The starting design is a 112-residue nanobody directed at a GntR family transcriptional regulator from an Acidobacteriota bacterium. It sits against a target helix and the nearby loops, using all three CDRs and part of its framework. All structures and binding effects described here are computed, not measured.

Target sequence: MIRHEHRRGPEMAEMFTLRPAGGPIWKQIEETIRRVISSRQLRAGDPVPSVRQLARTLSVTPNTVERAYQRLIAAGVLISRRGRGTFVAEIADAANSSGREQMLQEAAMRFAAMASAVGAPLDEAVNELEAAYRRLDDVSSAAQ

Starting design, numbered sequentially along the chain: EVQLVESGGGLVQAGGSLRLSCVASGITLRNNFLAWYRQPPGNERDWVATIWGSWTSYADSVKGRFTVSRDNAKNTLYLQMNSLEPEDTATYYCWDDFSRIWGQGTLVTVSS

Structure prediction before any mutation:
């Protein structure tokens, strides 16, 4: 009889850590997909899973996943292609998105409100944002 | 033409191990959303495991015993099955969510 050592810790499934108390589930799914794309674990042109399959895997309703996808499509992060499926948008597609400017504005307002709440002056907040961009570049290069 | 071909099934005693392979042709698997399903005799297909990028997820009945993985250089999806139980007896299928294609299946029989 051969004994197996337990060689598995937690899988990288932590990327989809959905918390019922952590805000709307569809928003958590949207934010997770944004992180997966920004960290370059998915590239432009890569397919994303069907609404049904992701909903099954995450144990959420298809309507919840569909809502997240619709917001990502409106923002130009994903693109729906005729006949089959949803894909990570190309840079040119994202740049032409009607929702891109609004998405940036909403994110900037949220960041500014949080920075103001902790008493961070503008130049400190800008420095933190620049550092975040550098971290995203490092993660993207490593994931390549 | 797009095809998925499963292999590695067979007869194994309880407590044994098998590794299933699913080789794709006509498509590149890359970061596709890929899954393993199984169909016990006389029953419907049940989800077993999913891989998407580096993310994996497992049905509760196989957690800790099964591991899904992918080798993009070989365009192949794997399922390592350890500590097999008679209840794992089924035809195992791979699924590519992008192309919406099933493989033909490979039979796993676990004897008590």
């Amino acid at each position: 009889m051969i004994r197996h050592e337990h060689r598995r810790g937690p899988e990288m499934a932590e990327m989809f850590t959905l918390r019922p108390a952590g805000g709307p589930i569809w928003k958590q799914i949207e934010e997770t997909i944004r992180r997966v794309i920004s960290s370059r674990q998915l590239r432009a042109g890569d397919p994303v899973p069907s609404v049904r399959q992701l909903a099954r895997t995450l144990s959420v309703t298809p309507n919840t996943v569909e809502r997240a996808y619709q917001r990502l499509i409106a923002a130009g992060v994903l693109i729906s292609r005729r006949g089959r499926g949803t894909f990570v948008a190309e840079i040119a597609d994202a740049a032409n998105s009607s929702g891109r400017e609004q998405m940036l504005q909403e994110a900037a307002m949220r960041f500014a409100a949080m920075a103001s709440a902790v008493g961070a002056p503008l130049d400190e907040a800008v420095n933190e944002l620049e550092a975040a961009y550098r971290r995203l570049d490092d993660v993207s290069s490593a994931a390549q | 033409e797009v095809q998925l071909v499963e292999s590695g099934g067979g007869l194994v005693q309880a407590g044994g191990s098998l590794r299933l392979s699913c080789v794709a042709s006509g498509i590149t698997l890359r970061n596709n959303f890929l899954a393993w399903y199984r169909q016990p005799p006389g029953n419907e297909r049940d989800w077993v495991a999913t891989i998407w990028g580096s993310w994996t997820s497992y049905a509760d009945s196989v957690k800790g015993r099964f591991t899904v993985s992918r080798d993009n250089a070989k365009n192949t999806l794997y399922l390592q099955m350890n500590s097999l139980e008679p209840e794992d007896t089924a035809t195992y299928y791979c699924w590519d969510d992008f192309s919406r294609i099933w493989g033909q299946g490979t039979l796993v029989t676990v004897s008590s």

In CDR1, Arg30 forms a salt bridge with target Asp46 but lies near the like-charged Arg43, while Phe33 rests on target Pro49, Gln53 and Leu54. Trp52 and Trp55 of CDR2 cover a largely hydrophobic surface that includes target Phe16, Leu42 and Leu58. In CDR3, Asp97 hydrogen-bonds to target Ser50, and Phe98 lies against target Pro47 and Phe87. Each mutant is compared with the baseline, the best design so far, and every mutation is in the nanobody.

The first mutant combines W55I and F98Y. Trp55 touches target Ala13, Met15, Phe16, Thr57 and Leu58, and Phe98 touches Pro47 and Phe87. The predicted effect on binding is detrimental. No reliable pose emerges. Isoleucine probably covers less of the hydrophobic patch, but the added hydroxyl at position 98 could also be responsible.

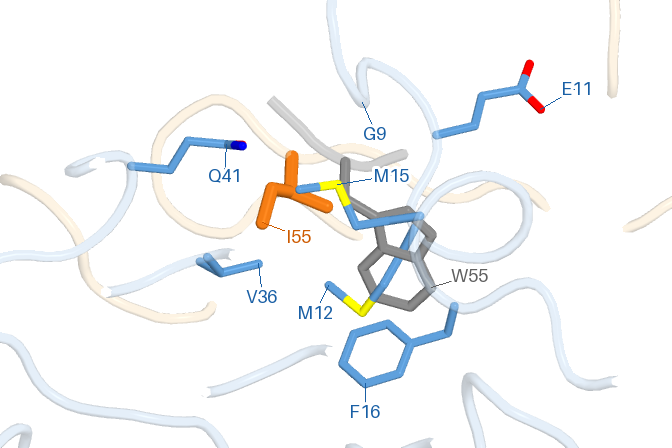
W55I near target Met12, Met15 and Phe16, with the old side chain gray, the new one orange and target residues blue. Each close-up shows one of several predicted models, with close polar atoms joined by dashes; the discussion ignores those that don't recur across predictions.

D97S is paired with R100K. Asp97 hydrogen-bonds to the backbone and side chain of target Ser50 and lies against Gln53, while Arg100 has no stable contact. The mutant's predicted affinity falls sharply, and its placement is uncertain. Loss of the carboxylate is the likelier cause, although this pair cannot separate the mutations.

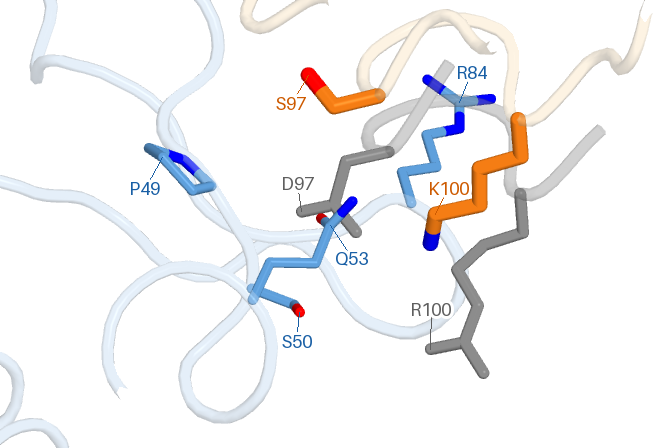
The D97S/R100K mutant near target Pro49, Ser50, Gln53 and Arg84.

F33E replaces the ring resting on target Pro49, Gln53 and Leu54. The predicted binding outlook is strongly negative, with no dependable pose. Burying a charge against proline and leucine is probably costly.

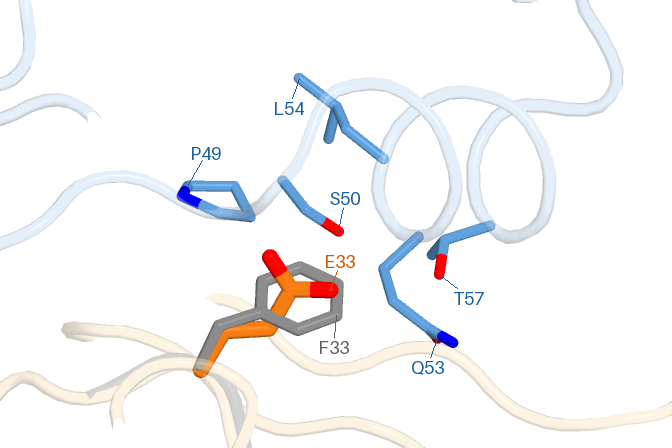
F33E laid onto the baseline pose, near target Pro49, Gln53 and Leu54.

W55Y alters the side chain spanning target Met15, Phe16, Thr57 and Leu58. The computed effect on binding is highly detrimental, and the complex is poorly defined. Aromatic character alone seems insufficient here, perhaps because the patch needs the breadth of an indole.

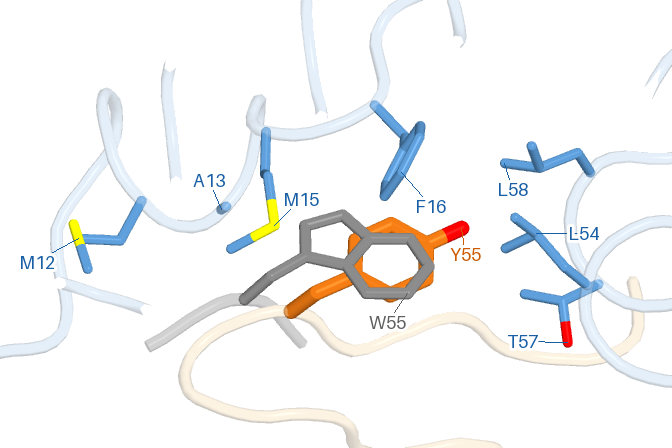
W55Y beside target Met15, Phe16, Thr57 and Leu58.

D97Y exchanges the hydrogen-bonding partner of target Ser50 for an aromatic residue. Predicted affinity decreases steeply, and the nanobody finds no clear position. A bulky neutral ring is unlikely to reproduce the carboxylate's bonds.

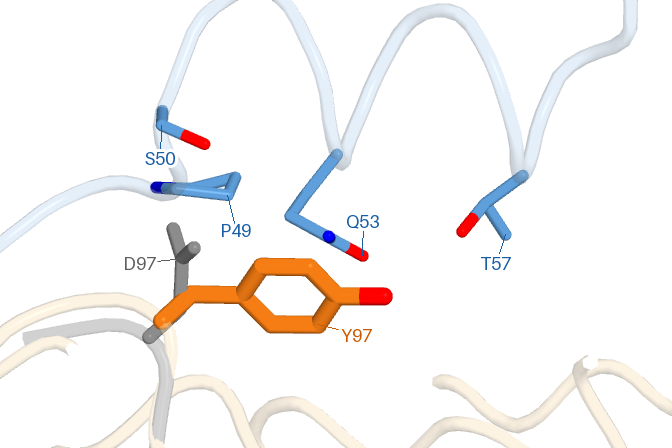
D97Y laid onto the baseline pose, near target Ser50 and Gln53.

T50Y and R100W are introduced together. Nanobody Thr50 touches target Thr57, while Arg100 has no lasting partner. The modelled outlook for binding is very poor, and no trustworthy pose results. Tyrosine may crowd the target helix, but a contribution from Trp100 cannot be excluded.

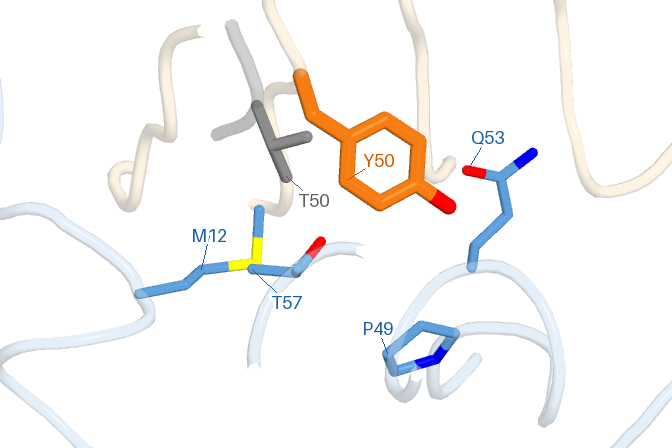
T50Y near target Pro49, Gln53 and Thr57.

S99E changes a CDR3 residue with no stable target contact. The predicted effect on binding is favorable, and the mutant becomes the baseline. Glu99 makes no stable contact either, but the pose shifts: Trp52 gains target Met15, and Asn31 loses a hydrogen bond to target Asp46. Any benefit appears to be indirect.

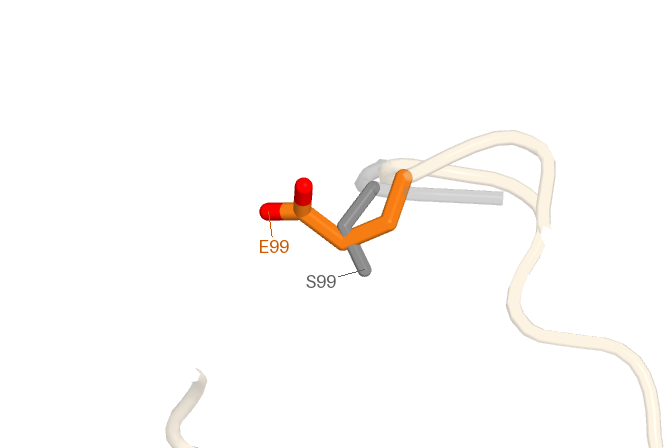
S99E, with no target residue close enough to be drawn.

T56I alters a CDR2 residue that has no consistent partner on the target. Predicted affinity increases, and T56I joins S99E in the baseline. Ile56 forms no persistent contact in this model, and Asp97 packs less against target Ser50 while keeping its hydrogen bonds. These contacts do not explain the gain.

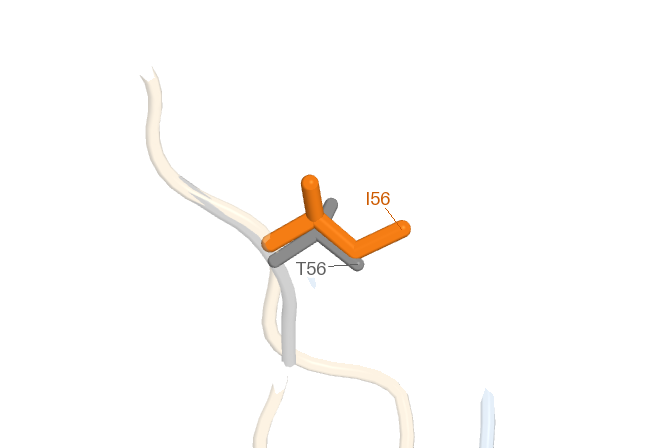
T56I, with no target residue within drawing range.

F33L substitutes an aliphatic side chain for the ring, which now lies on target Pro49 and Gln53. The predicted binding outlook is strongly negative. Leu33 touches the same residues, but the pose moves. Despite some new contacts, Trp55 loses target Thr57, Trp95 loses Gln53 and Phe98 loses Val48. The flat ring may set the register for the surrounding interface.

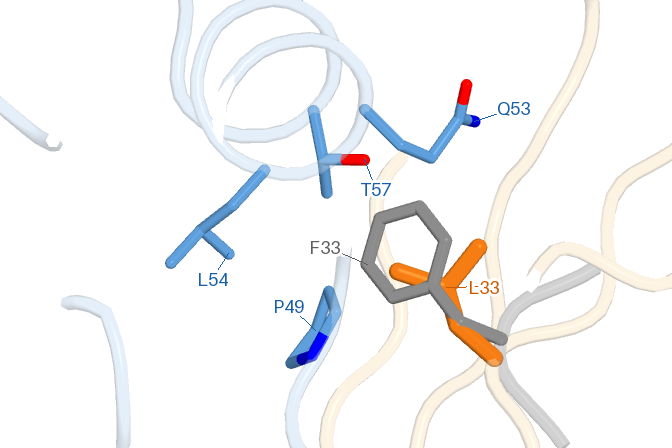
F33L among target Pro49, Gln53, Leu54 and Thr57.

S54G is combined with D97S. Ser54 only grazes target Glu11, Met12 and Ala13, while Asp97 bonds to Ser50. The computed effect on binding is severely detrimental, with no well-defined pose. Suspicion falls again on losing the carboxylate, though glycine could also loosen CDR2.

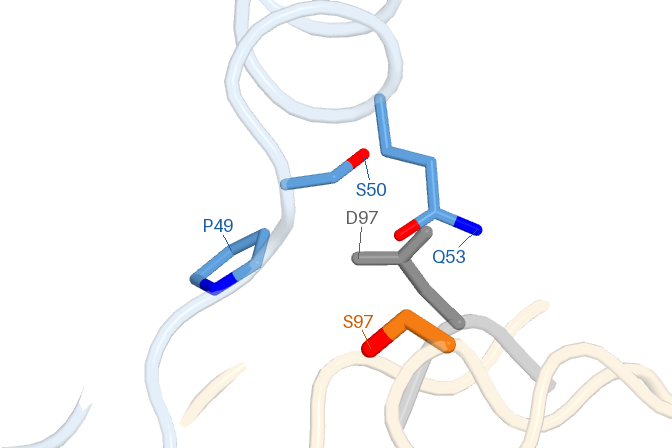
D97S near target Pro49, Ser50 and Gln53.

F33Y and D97E are conservative changes to the residues that engage target Pro49 and Ser50, respectively, and both touch Gln53. Predicted affinity drops greatly. The nanobody adopts a different pose, with Tyr33 bonded to the backbone of target Pro10 and resting on Met12, and Glu97 bonded to the Met12 backbone. The original site may not accommodate the extra hydroxyl, the longer acid, or both.

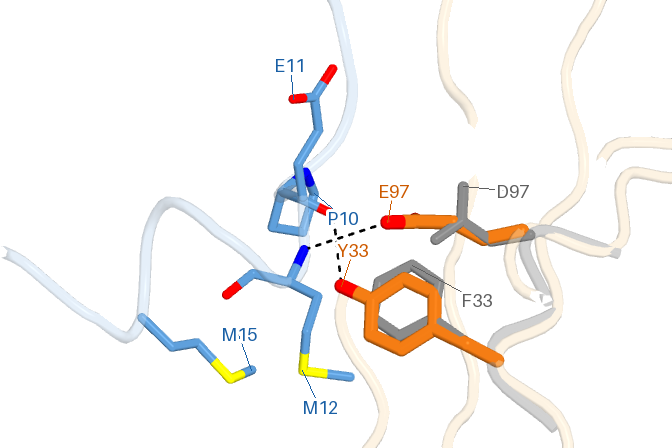
F33Y and D97E near target Pro10, Glu11 and Met12, with the old binder laid onto the new pose.

D97S alone shortens and neutralizes the partner of target Ser50. The expected binding outlook is very unfavorable, and no reliable pose is found. This mutation is therefore damaging by itself, probably because serine lacks the reach and charge of aspartate.

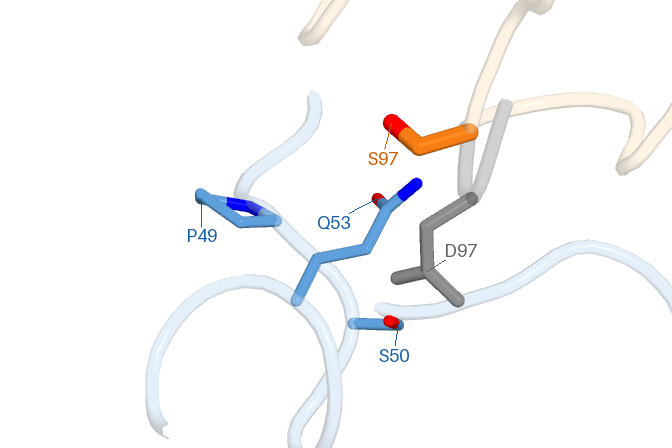
D97S beside target Pro49, Ser50 and Gln53.

S54R is paired with R100E. Ser54 brushes target Glu11 to Ala13, and Arg100 has no stable contact. The predicted effect on binding is strongly detrimental, leaving the pose unresolved. Arginine may be too large for this spot, but the charge reversal at position 100 could also matter.

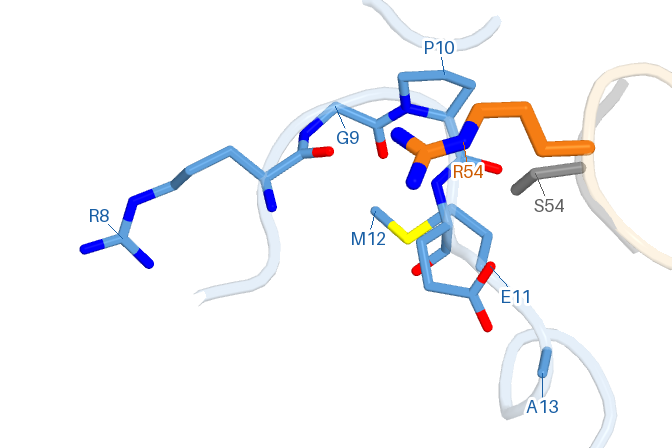
S54R laid onto the baseline pose, near target Arg8 to Ala13.

R30N and G53L change residues that make no lasting target contact in the current baseline. The mutant's predicted affinity rises, and both mutations are carried forward. Asn30 remains unengaged, whereas Leu53 settles against target Gln41 and Leu42. Ser54 regains a hydrogen bond to target Gln41 and Tyr37 packs against Gln53, although Phe98 loses Pro49. The added nonpolar contact is a plausible cause, but neither mutation is tested alone.

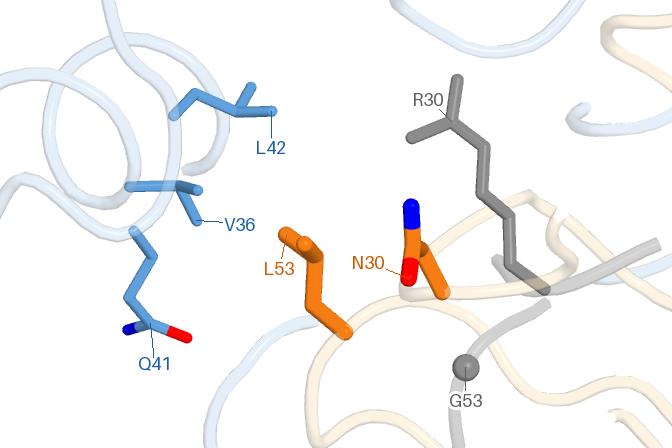
The G53L/R30N mutant near target Val36, Gln41 and Leu42.

L53N is combined with S54R. Leu53 lies on target Gln41 and Leu42, while Ser54 now touches Met12 and bonds to Gln41. The modelled binding outlook is strongly negative. In a shifted pose, Asn53 bonds to the backbone of target Gln41, and Arg54 only skims Gly9 and Pro10. The tryptophans pick up other contacts, but Trp55 leaves target Phe16 and Phe33 leaves Leu54. The new hydrogen bond apparently does not repay the lost packing, whichever mutation is chiefly responsible.

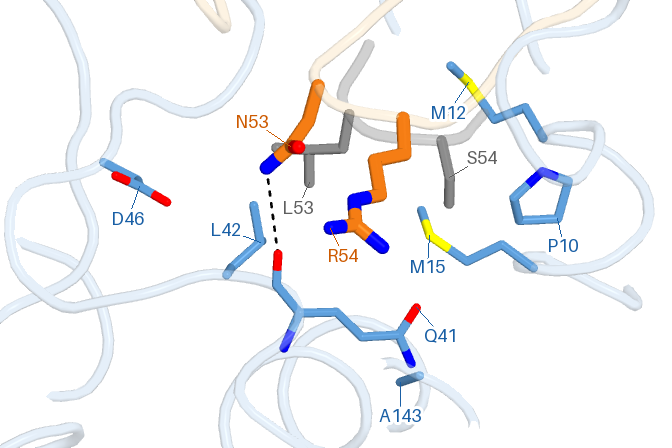
L53N and S54R near target Pro10, Met12, Gln41 and Leu42.

S54I replaces the serine that touches target Met12 and bonds to Gln41. The predicted effect on binding is highly detrimental. Ile54 lies against target Ala13 and Phe16, and the pose shifts so that Trp47 and Trp55 lose Thr57 and Tyr37 loses its packing on Gln53. Other contacts form, but the position seems to need a small polar residue more than extra hydrophobic bulk.

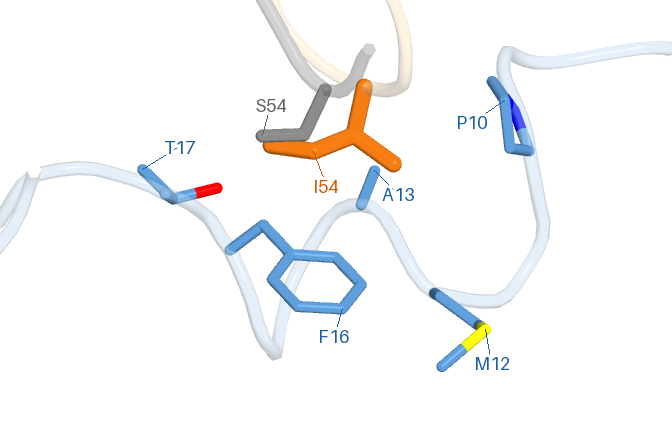
S54I near target Met12, Ala13 and Phe16, with the old binder laid onto the new pose.

D97S is made on the current baseline, where Asp97 still bonds to target Ser50 and touches Gln53. Predicted affinity decreases sharply, again without a dependable pose. The changes accumulated elsewhere do not appear to replace this polar anchor.

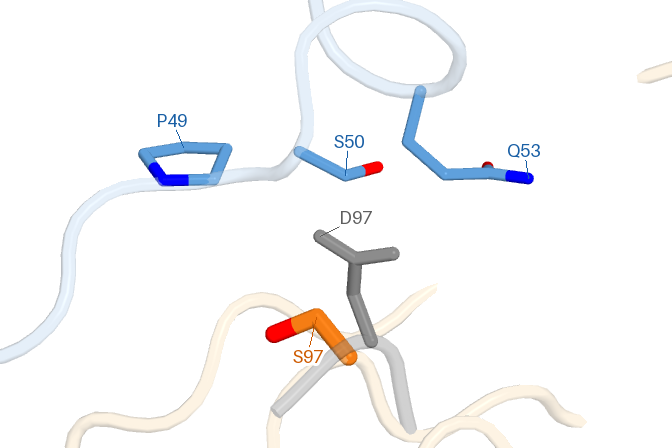
D97S laid onto the baseline pose, near target Pro49, Ser50 and Gln53.

The best design overall carries R30N, G53L, T56I and S99E. It is predicted to bind far better than the starting design, and its interface is modelled with confidence. In this complex, Ile56 does reach target Met12.

Final design: EVQLVESGGGLVQAGGSLRLSCVASGITLNNNFLAWYRQPPGNERDWVATIWLSWISYADSVKGRFTVSRDNAKNTLYLQMNSLEPEDTATYYCWDDFERIWGQGTLVTVSS

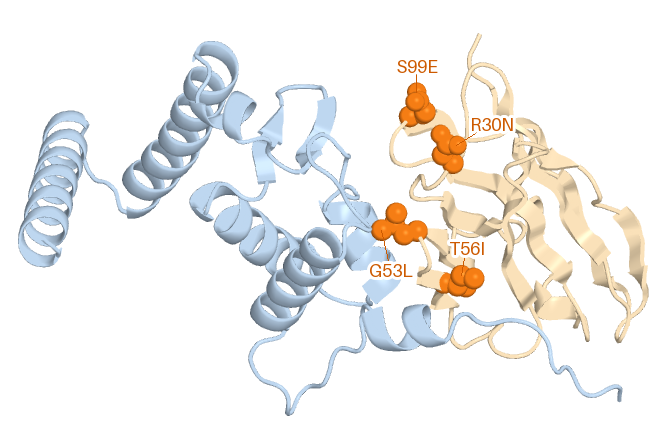
The whole final complex, with the target pale blue, the nanobody pale orange and side chains that differ from the start as orange spheres.

The predictions favor a nanobody that keeps three anchors: phenylalanine at position 33 against target Pro49, Gln53 and Leu54; tryptophan at 55 across target Met15, Phe16, Leu54, Thr57 and Leu58; and aspartate at 97 bonded to target Ser50. Trp52 and Phe98 add aromatic packing on the target's loops, while Tyr37, Trp47, Thr50 and Trp95 line its helix, though none of these is varied alone. Position 54 appears to suit a small hydrogen-bonding residue facing target Gln41, flanked by aliphatic side chains at 53 and 56.

The predicted gains all come from positions with no stable contact at the time of mutation, including Glu99, whose role remains unexplained. The models argue against charge or loss of the ring at 33, a smaller side chain at 55, bulk at 54 and removal of the carboxylate at 97.